# Interface replacements in a minibinder against a Bacillota PIN domain protein

## The target surface

The binder covers a largely helical surface on a PIN domain protein from Bacillota. Tyrosine, tryptophan and aliphatic side chains lie there among serines and glutamines, together with several charged residues and short stretches of loop.

Target sequence: MINQQRRYLIDSNSIITPYKTFYPFDLAEKFWIGLAEKIRSGEIILLDLVSEEIRKGDDNLTTWINDFDSSLMLSRNNQNIISTYSQVMSYIQKSDLYNEKALRHWSDANVADPWLIATGKVYEHIIVTFENPNGNLSSYQPTKNPKIPDVSAVFNVECCNLYNMMRDLRMIL

The starting design is a 70-residue minibinder that meets this surface with its second and third helices.

Starting sequence: MSLEEEVKRLFDEITDPALRAEFERIFELWDRALRAVREKHPGDPEIIELFREAYYTALIDEARELLARQ

Structure prediction before any mutation:
């Protein structure tokens, strides 16, 4: 290991929400250029599922994501990621904080959340998400909606939001 | 040994009826999850296999935990 550098594993909404709301391409071009630079440098990691979700669109964001070489996408088809994903899902199944609907939600093939946690655990990435911890998490009323920050904490995976990542990577607009 | 064969081997070693019932409930949950993946992604064997590997790994770990309690 030549260099131990903080690397950010970005969730889909941390790309989609800026595009749709506060950093549209026509007003915030520097954000999209900077984000692409950090993806190409390997400082920001795109999980294959996240890139696939973004590619389902038919807009300028789709064009932007398609400009990356496919080799830049991290594949979840990795024995260590799969094994850790299994542990995440077992935790959801066993925990009295989550009901059976939570398991059905996170076991959906299109839901990236448990895969992001597994990947972040295997590679010690920081997950970038706008999700907040559930302030009402309780065994008295198990939830159907696990949140990335709550489950990541169980697996000792760090989370931050988009702005924390941008500050750390010096992505000044 | 395949993941399915390992699950069967471990389950055959669980003799406590309550623990066997617990494992059967958990097996049904994961089997249902796999069926849902097959229904949503028919003809995508790479995705189906990815989830089969993950969930059978979870079942093996569960069986081992139940055996340790026996």
């Amino acid at each position: 290991m030549i260099n131990q550098q903080r690397r950010y594993l970005i969730d889909s909404n941390s790309i989609i929400t800026p595009y749709k709301t506060f950093y549209p391409f026509d007003l915030a071009e520097k954000f999209w250029i900077g984000l692409a630079e950090k993806i190409r440098s390997g400082e920001i990691i795109l999980l294959d599922l996240v890139s696939e979700e973004i590619r389902k669109g038919d807009d300028n964001l789709t064009t932007w994501i398609n400009d990356f070489d496919s080799s830049l996408m991290l594949s979840r088809n990795n024995q260590n990621i799969i094994s850790t994903y299994s542990q995440v899902m077992s935790y959801i199944q066993k925990s009295d904080l989550y009901n059976e609907k939570a398991l059905r939600h996170w076991s959906d093939a299109n839901v990236a959340d448990p895969w992001l946690i597994a990947t972040g655990k295997v590679y010690e990435h920081i997950i970038v998400t706008f999700e907040n911890p559930n302030g009402n998490l309780s065994s008295y009323q198990p939830t159907k909606n696990p949140k990335i920050p709550d489950v990541s904490a169980v697996f000792n995976v760090e989370c931050c939001n988009l702005y924390n990542m941008m500050r750390d990577l010096r992505m000044i607009l | 040994m395949s993941l399915e064969e390992e699950v069967k081997r471990l389950f055959d070693e669980i003799t406590d009826p309550a623990l066997r019932a617990e494992f059967e409930r958990i097996f049904e949950l994961w089997d249902r999850a796999l069926r849902a993946v097959r229904e949503k992604h028919p003809g995508d064997p790479e995705i189906i296999e990815l989830f089969r590997e993950a969930y059978y790994t979870a079942l093996i770990d569960e069986a081992r935990e139940l055996l340790a309690r026996q």

On binder helix 2, W30 rests against target M89, Q93 and L103, while R32 and K40 form salt bridges with target E100 and D108, respectively. Helix 3 runs along target I82, Y85, S86 and W115, and its E62 and E65 pair with target K94.

All structures and all changes in binding described here come from computation, not from measurement. Each mutant is compared with its parent, the best design up to that point. Replacements are always in the binder, and target residues are identified as such.

## Contacts around target Y85

R32F+Y55F ranks far lower than the starting design. In the parent, binder R32 pairs with target E100, and Y55 lies against target Y85 while hydrogen bonding to it and to the backbone of target S107. Phenylalanine removes the charge at one position and the hydroxyl at the other. The mutant cannot be placed reliably on the target, and this pair alone does not show which loss matters more.

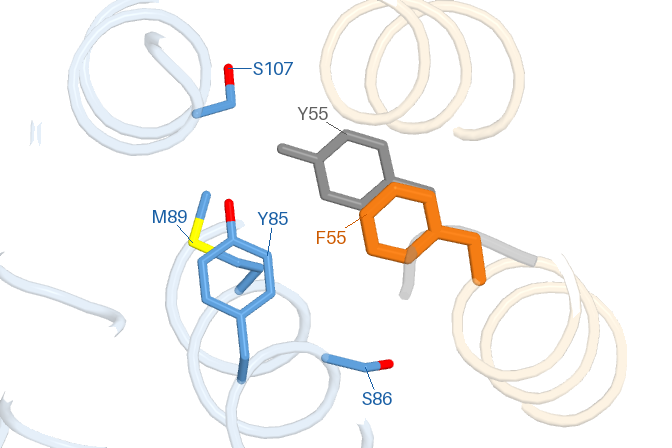
Y55F near target Y85, S86, M89 and S107, with the old side chain in gray, the new one in orange and target residues in blue. Throughout, dashed lines are the polar contacts of just the one model drawn; the text goes by what most predictions agree on, which may be fewer bonds.

F51L scores far below the parent. Leucine reaches the same target residues as phenylalanine, namely Y85, A109 and W115, but the backbone hydrogen bonds from binder A54 and A58 to target S86 disappear. The smaller, non-planar side chain probably fills this aromatic site less well and alters how helix 3 sits.

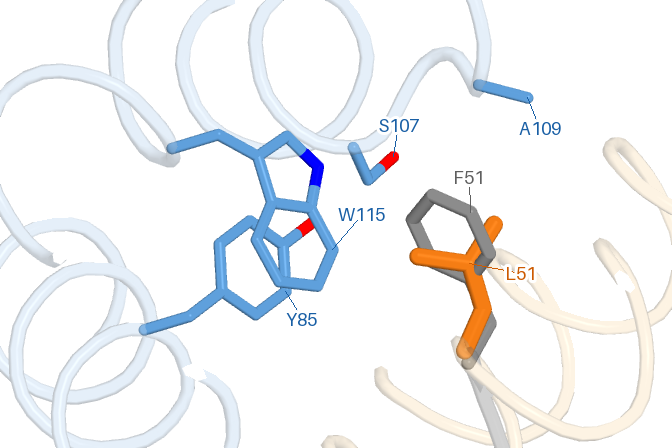
F51L among target Y85, S107, A109 and W115.

Y55I+E65Q is predicted to be strongly deleterious, and no dependable binding mode emerges. Isoleucine has neither the ring nor the hydroxyl with which binder Y55 engages target Y85 and S107. Glutamine lacks the charge that pairs E65 with target K94. Either replacement, or both, could account for the drop.

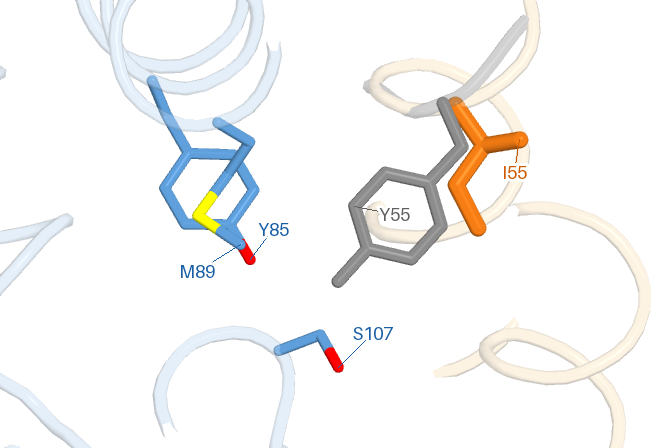
Y55I with target Y85, M89 and S107, the mutant superimposed on the parent's pose.

## The loop at target A109

I47L ranks higher and becomes the parent. Isoleucine only grazes target R76, whereas leucine brushes both R76 and A109 of the target. Moving the branch away from the backbone generally suits a helix and may ease the fit beside this loop. The contacts explain little, however, since the new one is faint and binder E53 loses its hydrogen bond to target Q79.

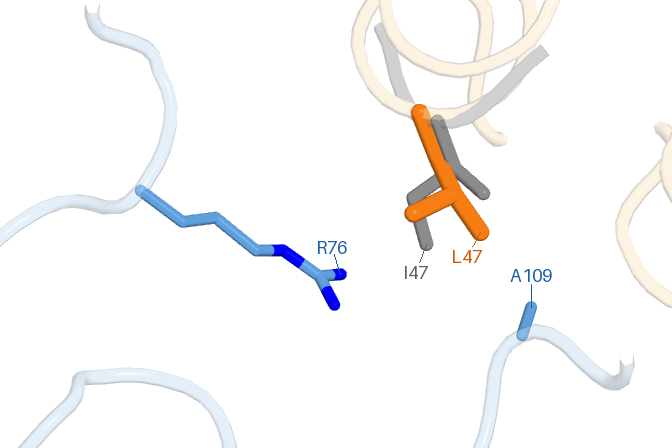
I47L beside target R76 and A109.

With V37F, the design is expected to be a much weaker binder. The parent's valine makes only glancing contact with target S107 and A109, and the mutant has no well-defined position on the target. There is probably too little room for a phenyl ring, so a light contact need not signal a cavity waiting to be filled.

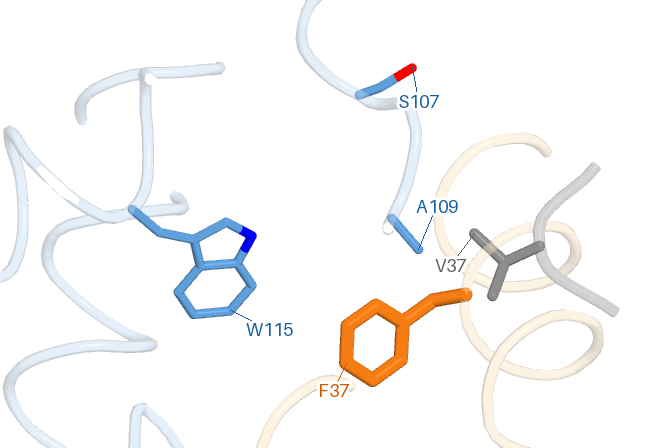
V37F with target S107, A109 and W115.

F51W+Y55L ranks far below the parent and yields no trustworthy model of the complex. Tryptophan adds bulk where binder F51 already fits against target Y85, A109 and W115. Leucine cannot reproduce the hydrogen bonds from Y55 to target Y85 and S107. Crowding and lost polar contacts are both plausible causes, and they are not separated here.

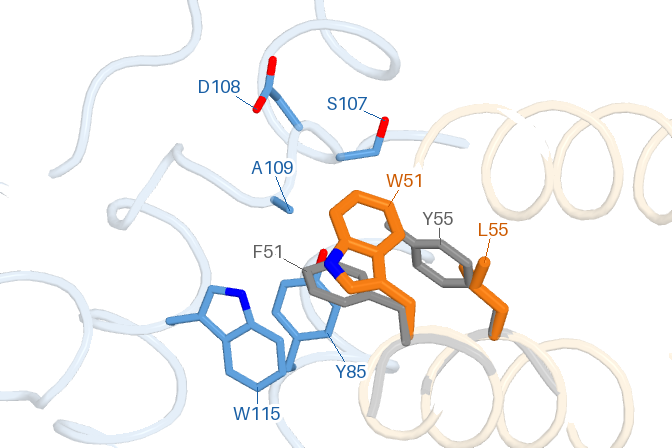
F51W+Y55L overlaid on the parent's pose, with target Y85, S107, D108, A109 and W115.

## Target Q93 and the charged surface

For L29H, the prediction is strongly deleterious. Leucine lies against target Q93 and E100, while histidine meets target L103 instead. Other packing is lost as well: binder W30 parts from target Q93, H41 from target A109, and F51 from target Y85. A rigid, polar ring at this position appears to disturb the fit well beyond its own neighbors.

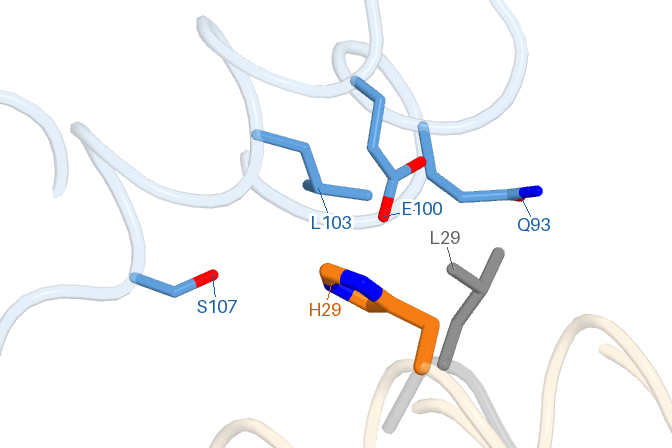
L29H with target Q93, E100, L103 and S107.

K40L+E65K scores much lower than the parent. Binder K40 gives up its salt bridge with target D108, and the leucine finds no lasting partner. Position 65, now reversed in charge, leaves target K94 and pairs with target E52 in a different binding arrangement. The original charges may help to orient the binder, although their separate contributions are unknown.

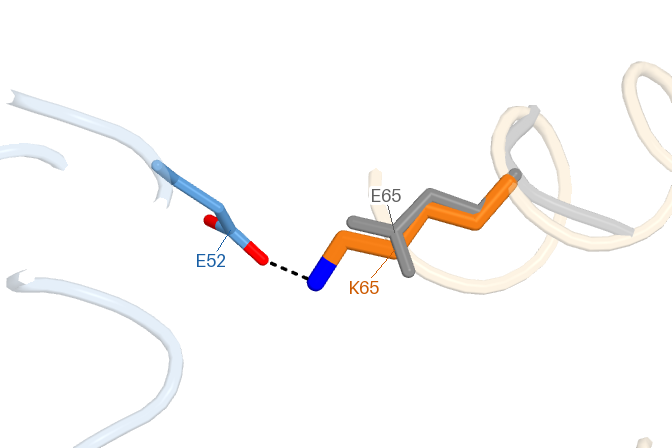
E65K and target E52, with the parent binder superimposed on the new pose.

## Along target N77 to S86

L50I+T57I scores above the parent, and both replacements are carried forward with I47L. Binder I50 stays against target N77, I82 and W115 but no longer reaches target R76. I57 retains threonine's contact with target S86 and extends to target S83. Elsewhere, binder L29 gains target L103 and F51 gains target R76. The larger nonpolar side chain at 57 and the reshaped one at 50 may seat the helices more closely, but neither can be credited alone.

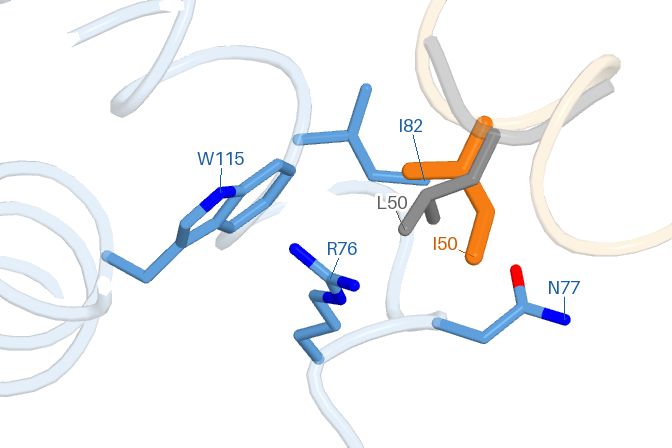
L50I among target R76, N77, I82 and W115.

## Peripheral contacts of both binder helices

L29I is predicted to be neutral, and the parent is retained. Leucine touches target Q93 and L103, whereas isoleucine keeps only the former. That contact with target L103 thus seems dispensable. Taken with the histidine mutant, the result suggests that aliphatic character matters more here than exact branching.

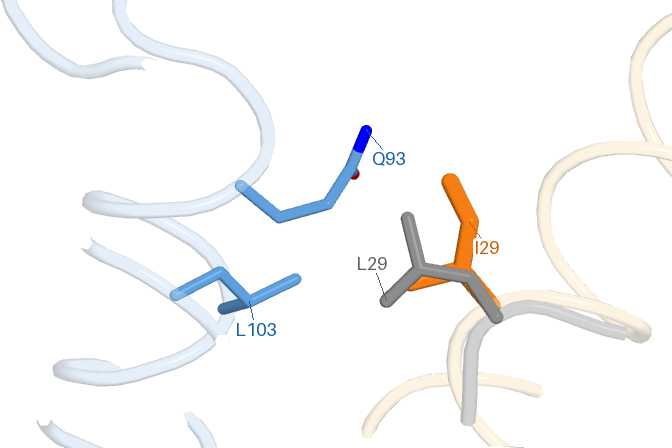
L29I beside target Q93 and L103.

E46F ranks lower than the parent. Binder E46 hydrogen bonds to target N77, while phenylalanine makes no persistent contact with the target. The likely cost is the exchange of a polar interaction for a hydrophobic ring with no target surface to cover.

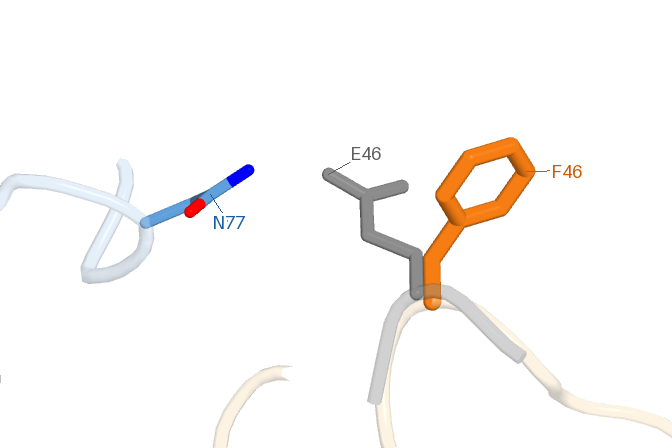
E46F next to target N77.

R32K scores about level with the parent and is not adopted. The salt bridge from arginine to target E100 is lost, and lysine sits near the like charge of target R104. Both changes look unfavorable, so the contacts do not explain the result. One possibility is that an ion pair open to water contributes little net energy.

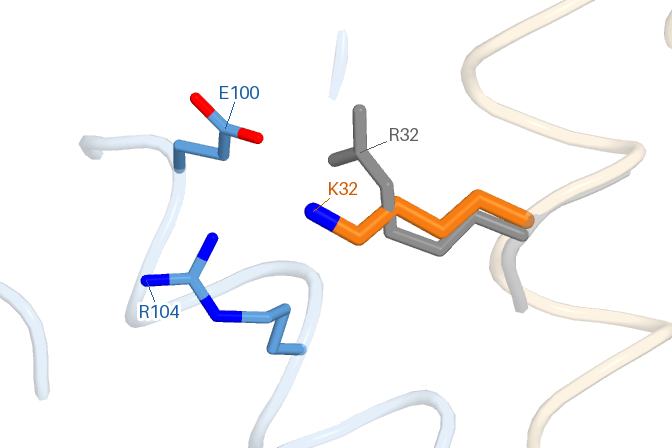
R32K with target E100 and R104.

R25Q+R32K leaves the ranking essentially unchanged, and neither replacement is kept. In the parent, binder R25 skims target Q93 and R32 pairs with target E100. Neither new side chain holds a stable contact with the target, which again suggests that this salt bridge is optional.

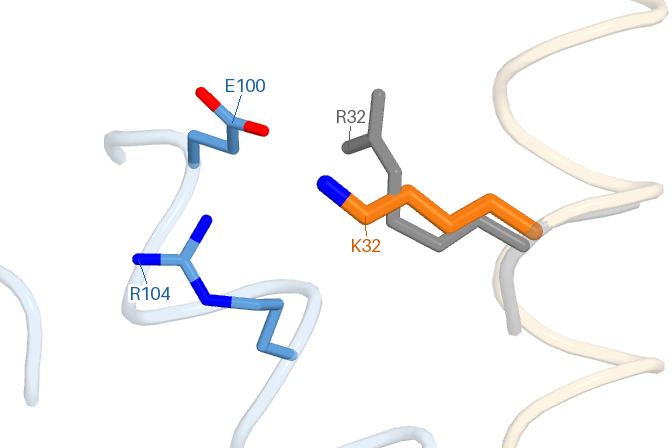
The R32K replacement of R25Q+R32K, with target E100 and R104.

The predicted effect of E53Q is neutral, so glutamate stays. In the current parent, binder E53 once more hydrogen bonds to target Q79 and also leans on target I82. Glutamine, similar in size, preserves the packing without the hydrogen bond. This agrees with I47L, which ranks higher despite losing the same bond.

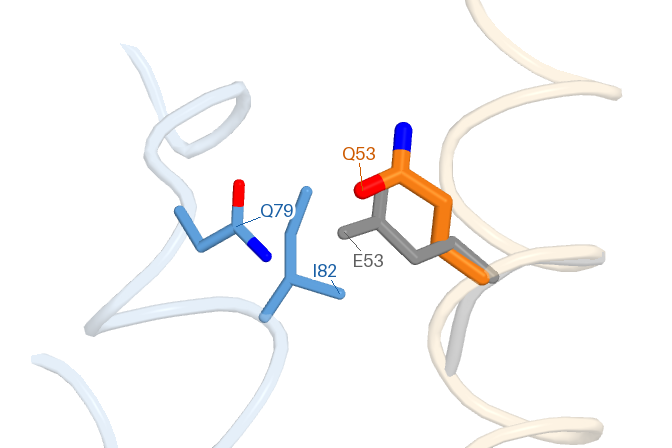
E53Q beside target Q79 and I82.

## The contact face of binder helix 3

I50L+F51Y ranks about equal to the parent and does not replace it. Leucine at 50 recovers contact with target R76 as position 51 loses it. Y51 maintains the ring's packing with target Y85, A109 and W115, and adds hydrogen bonds to target W115 and the A109 backbone. Meanwhile, binder E46 loses its bond to target N77, and L29 trades target L103 for target E100. These shifts, or the cost of stripping water from the hydroxyl, may offset the new bonds.

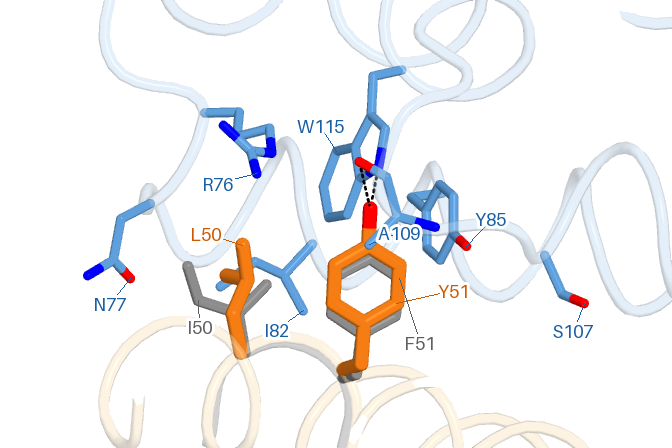
I50L+F51Y with target R76, N77, I82, Y85, S107, A109 and W115.

Y55M is expected to give a far weaker binder, with no convincing placement on the target. Methionine is hydrophobic and flexible, but it offers no ring to set against target Y85 and no hydroxyl to bond with that residue or the target S107 backbone. This single replacement isolates the importance of binder Y55. Its loss may also explain the earlier double mutants at this position, though the roles of ring and hydroxyl remain unresolved.

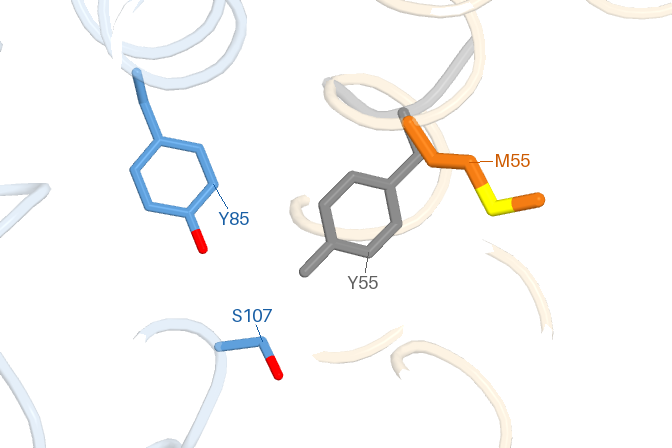
Y55M with target Y85 and S107.

L47V+I57T falls far below the parent in rank. Binder L47 now rests on target A109, whereas the shorter valine only grazes target R76. Threonine at 57 keeps target S86 but loses target S83. The binder shifts, separating L29 from target L103, W30 from target Q93, and F51 from target R76. Several of these contacts arrive with L50I+T57I, which is consistent with a role for I57, but shortening residue 47 could be equally responsible.

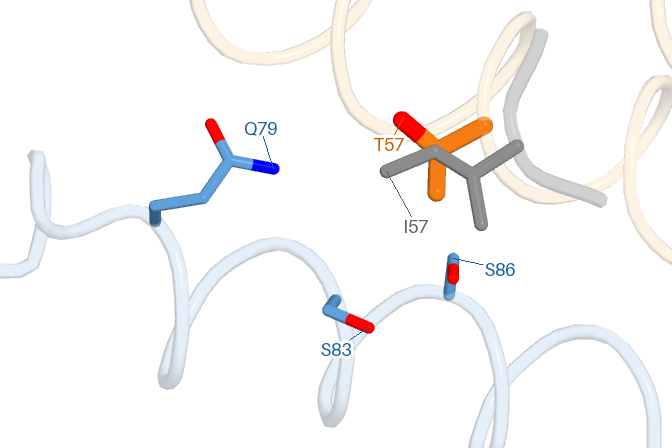
I57T with target Q79, S83 and S86.

## The whole interface

The best design overall is I47L+L50I+T57I. It ranks far higher than the starting design, and its interface is modelled with confidence.

Final sequence: MSLEEEVKRLFDEITDPALRAEFERIFELWDRALRAVREKHPGDPELIEIFREAYYIALIDEARELLARQ

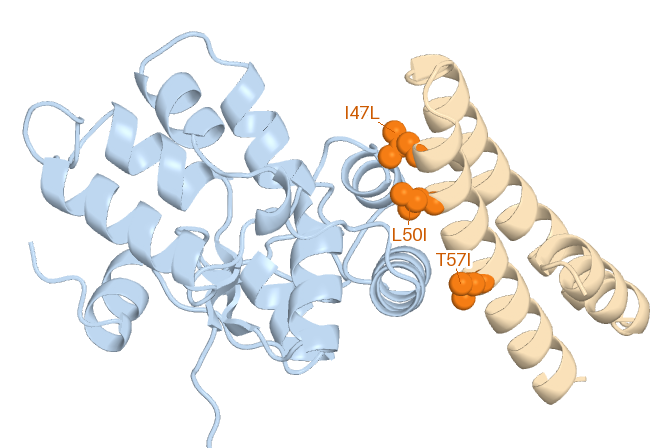
The final complex, with the target in pale blue, the binder in pale orange and side chains that differ from the start as orange spheres.

The predictions favor an aromatic center on binder helix 3. Position 55 calls for tyrosine, which combines packing and hydrogen bonding at target Y85 with a bond to the target S107 backbone. Position 51 favors a six-membered aromatic ring against target Y85, A109 and W115: phenylalanine, or tyrosine when accompanied by I50L. Around this center, the preferred set is aliphatic, with L47 at target A109, I50 at target I82 and W115, and I57 across target S83 and S86. On helix 2, leucine or isoleucine suits position 29, beside W30, which is never varied.

Among the polar positions, the predictions support keeping binder E46 opposite target N77. They also support K40 opposite target D108 and E65 opposite target K94, though only through double mutants. The R32 salt bridge and the E53 hydrogen bond appear less important. The changes to avoid are removing Y55, reducing F51 to leucine, shortening positions 47 and 57 together, and introducing histidine at 29 or phenylalanine at 37 or 46.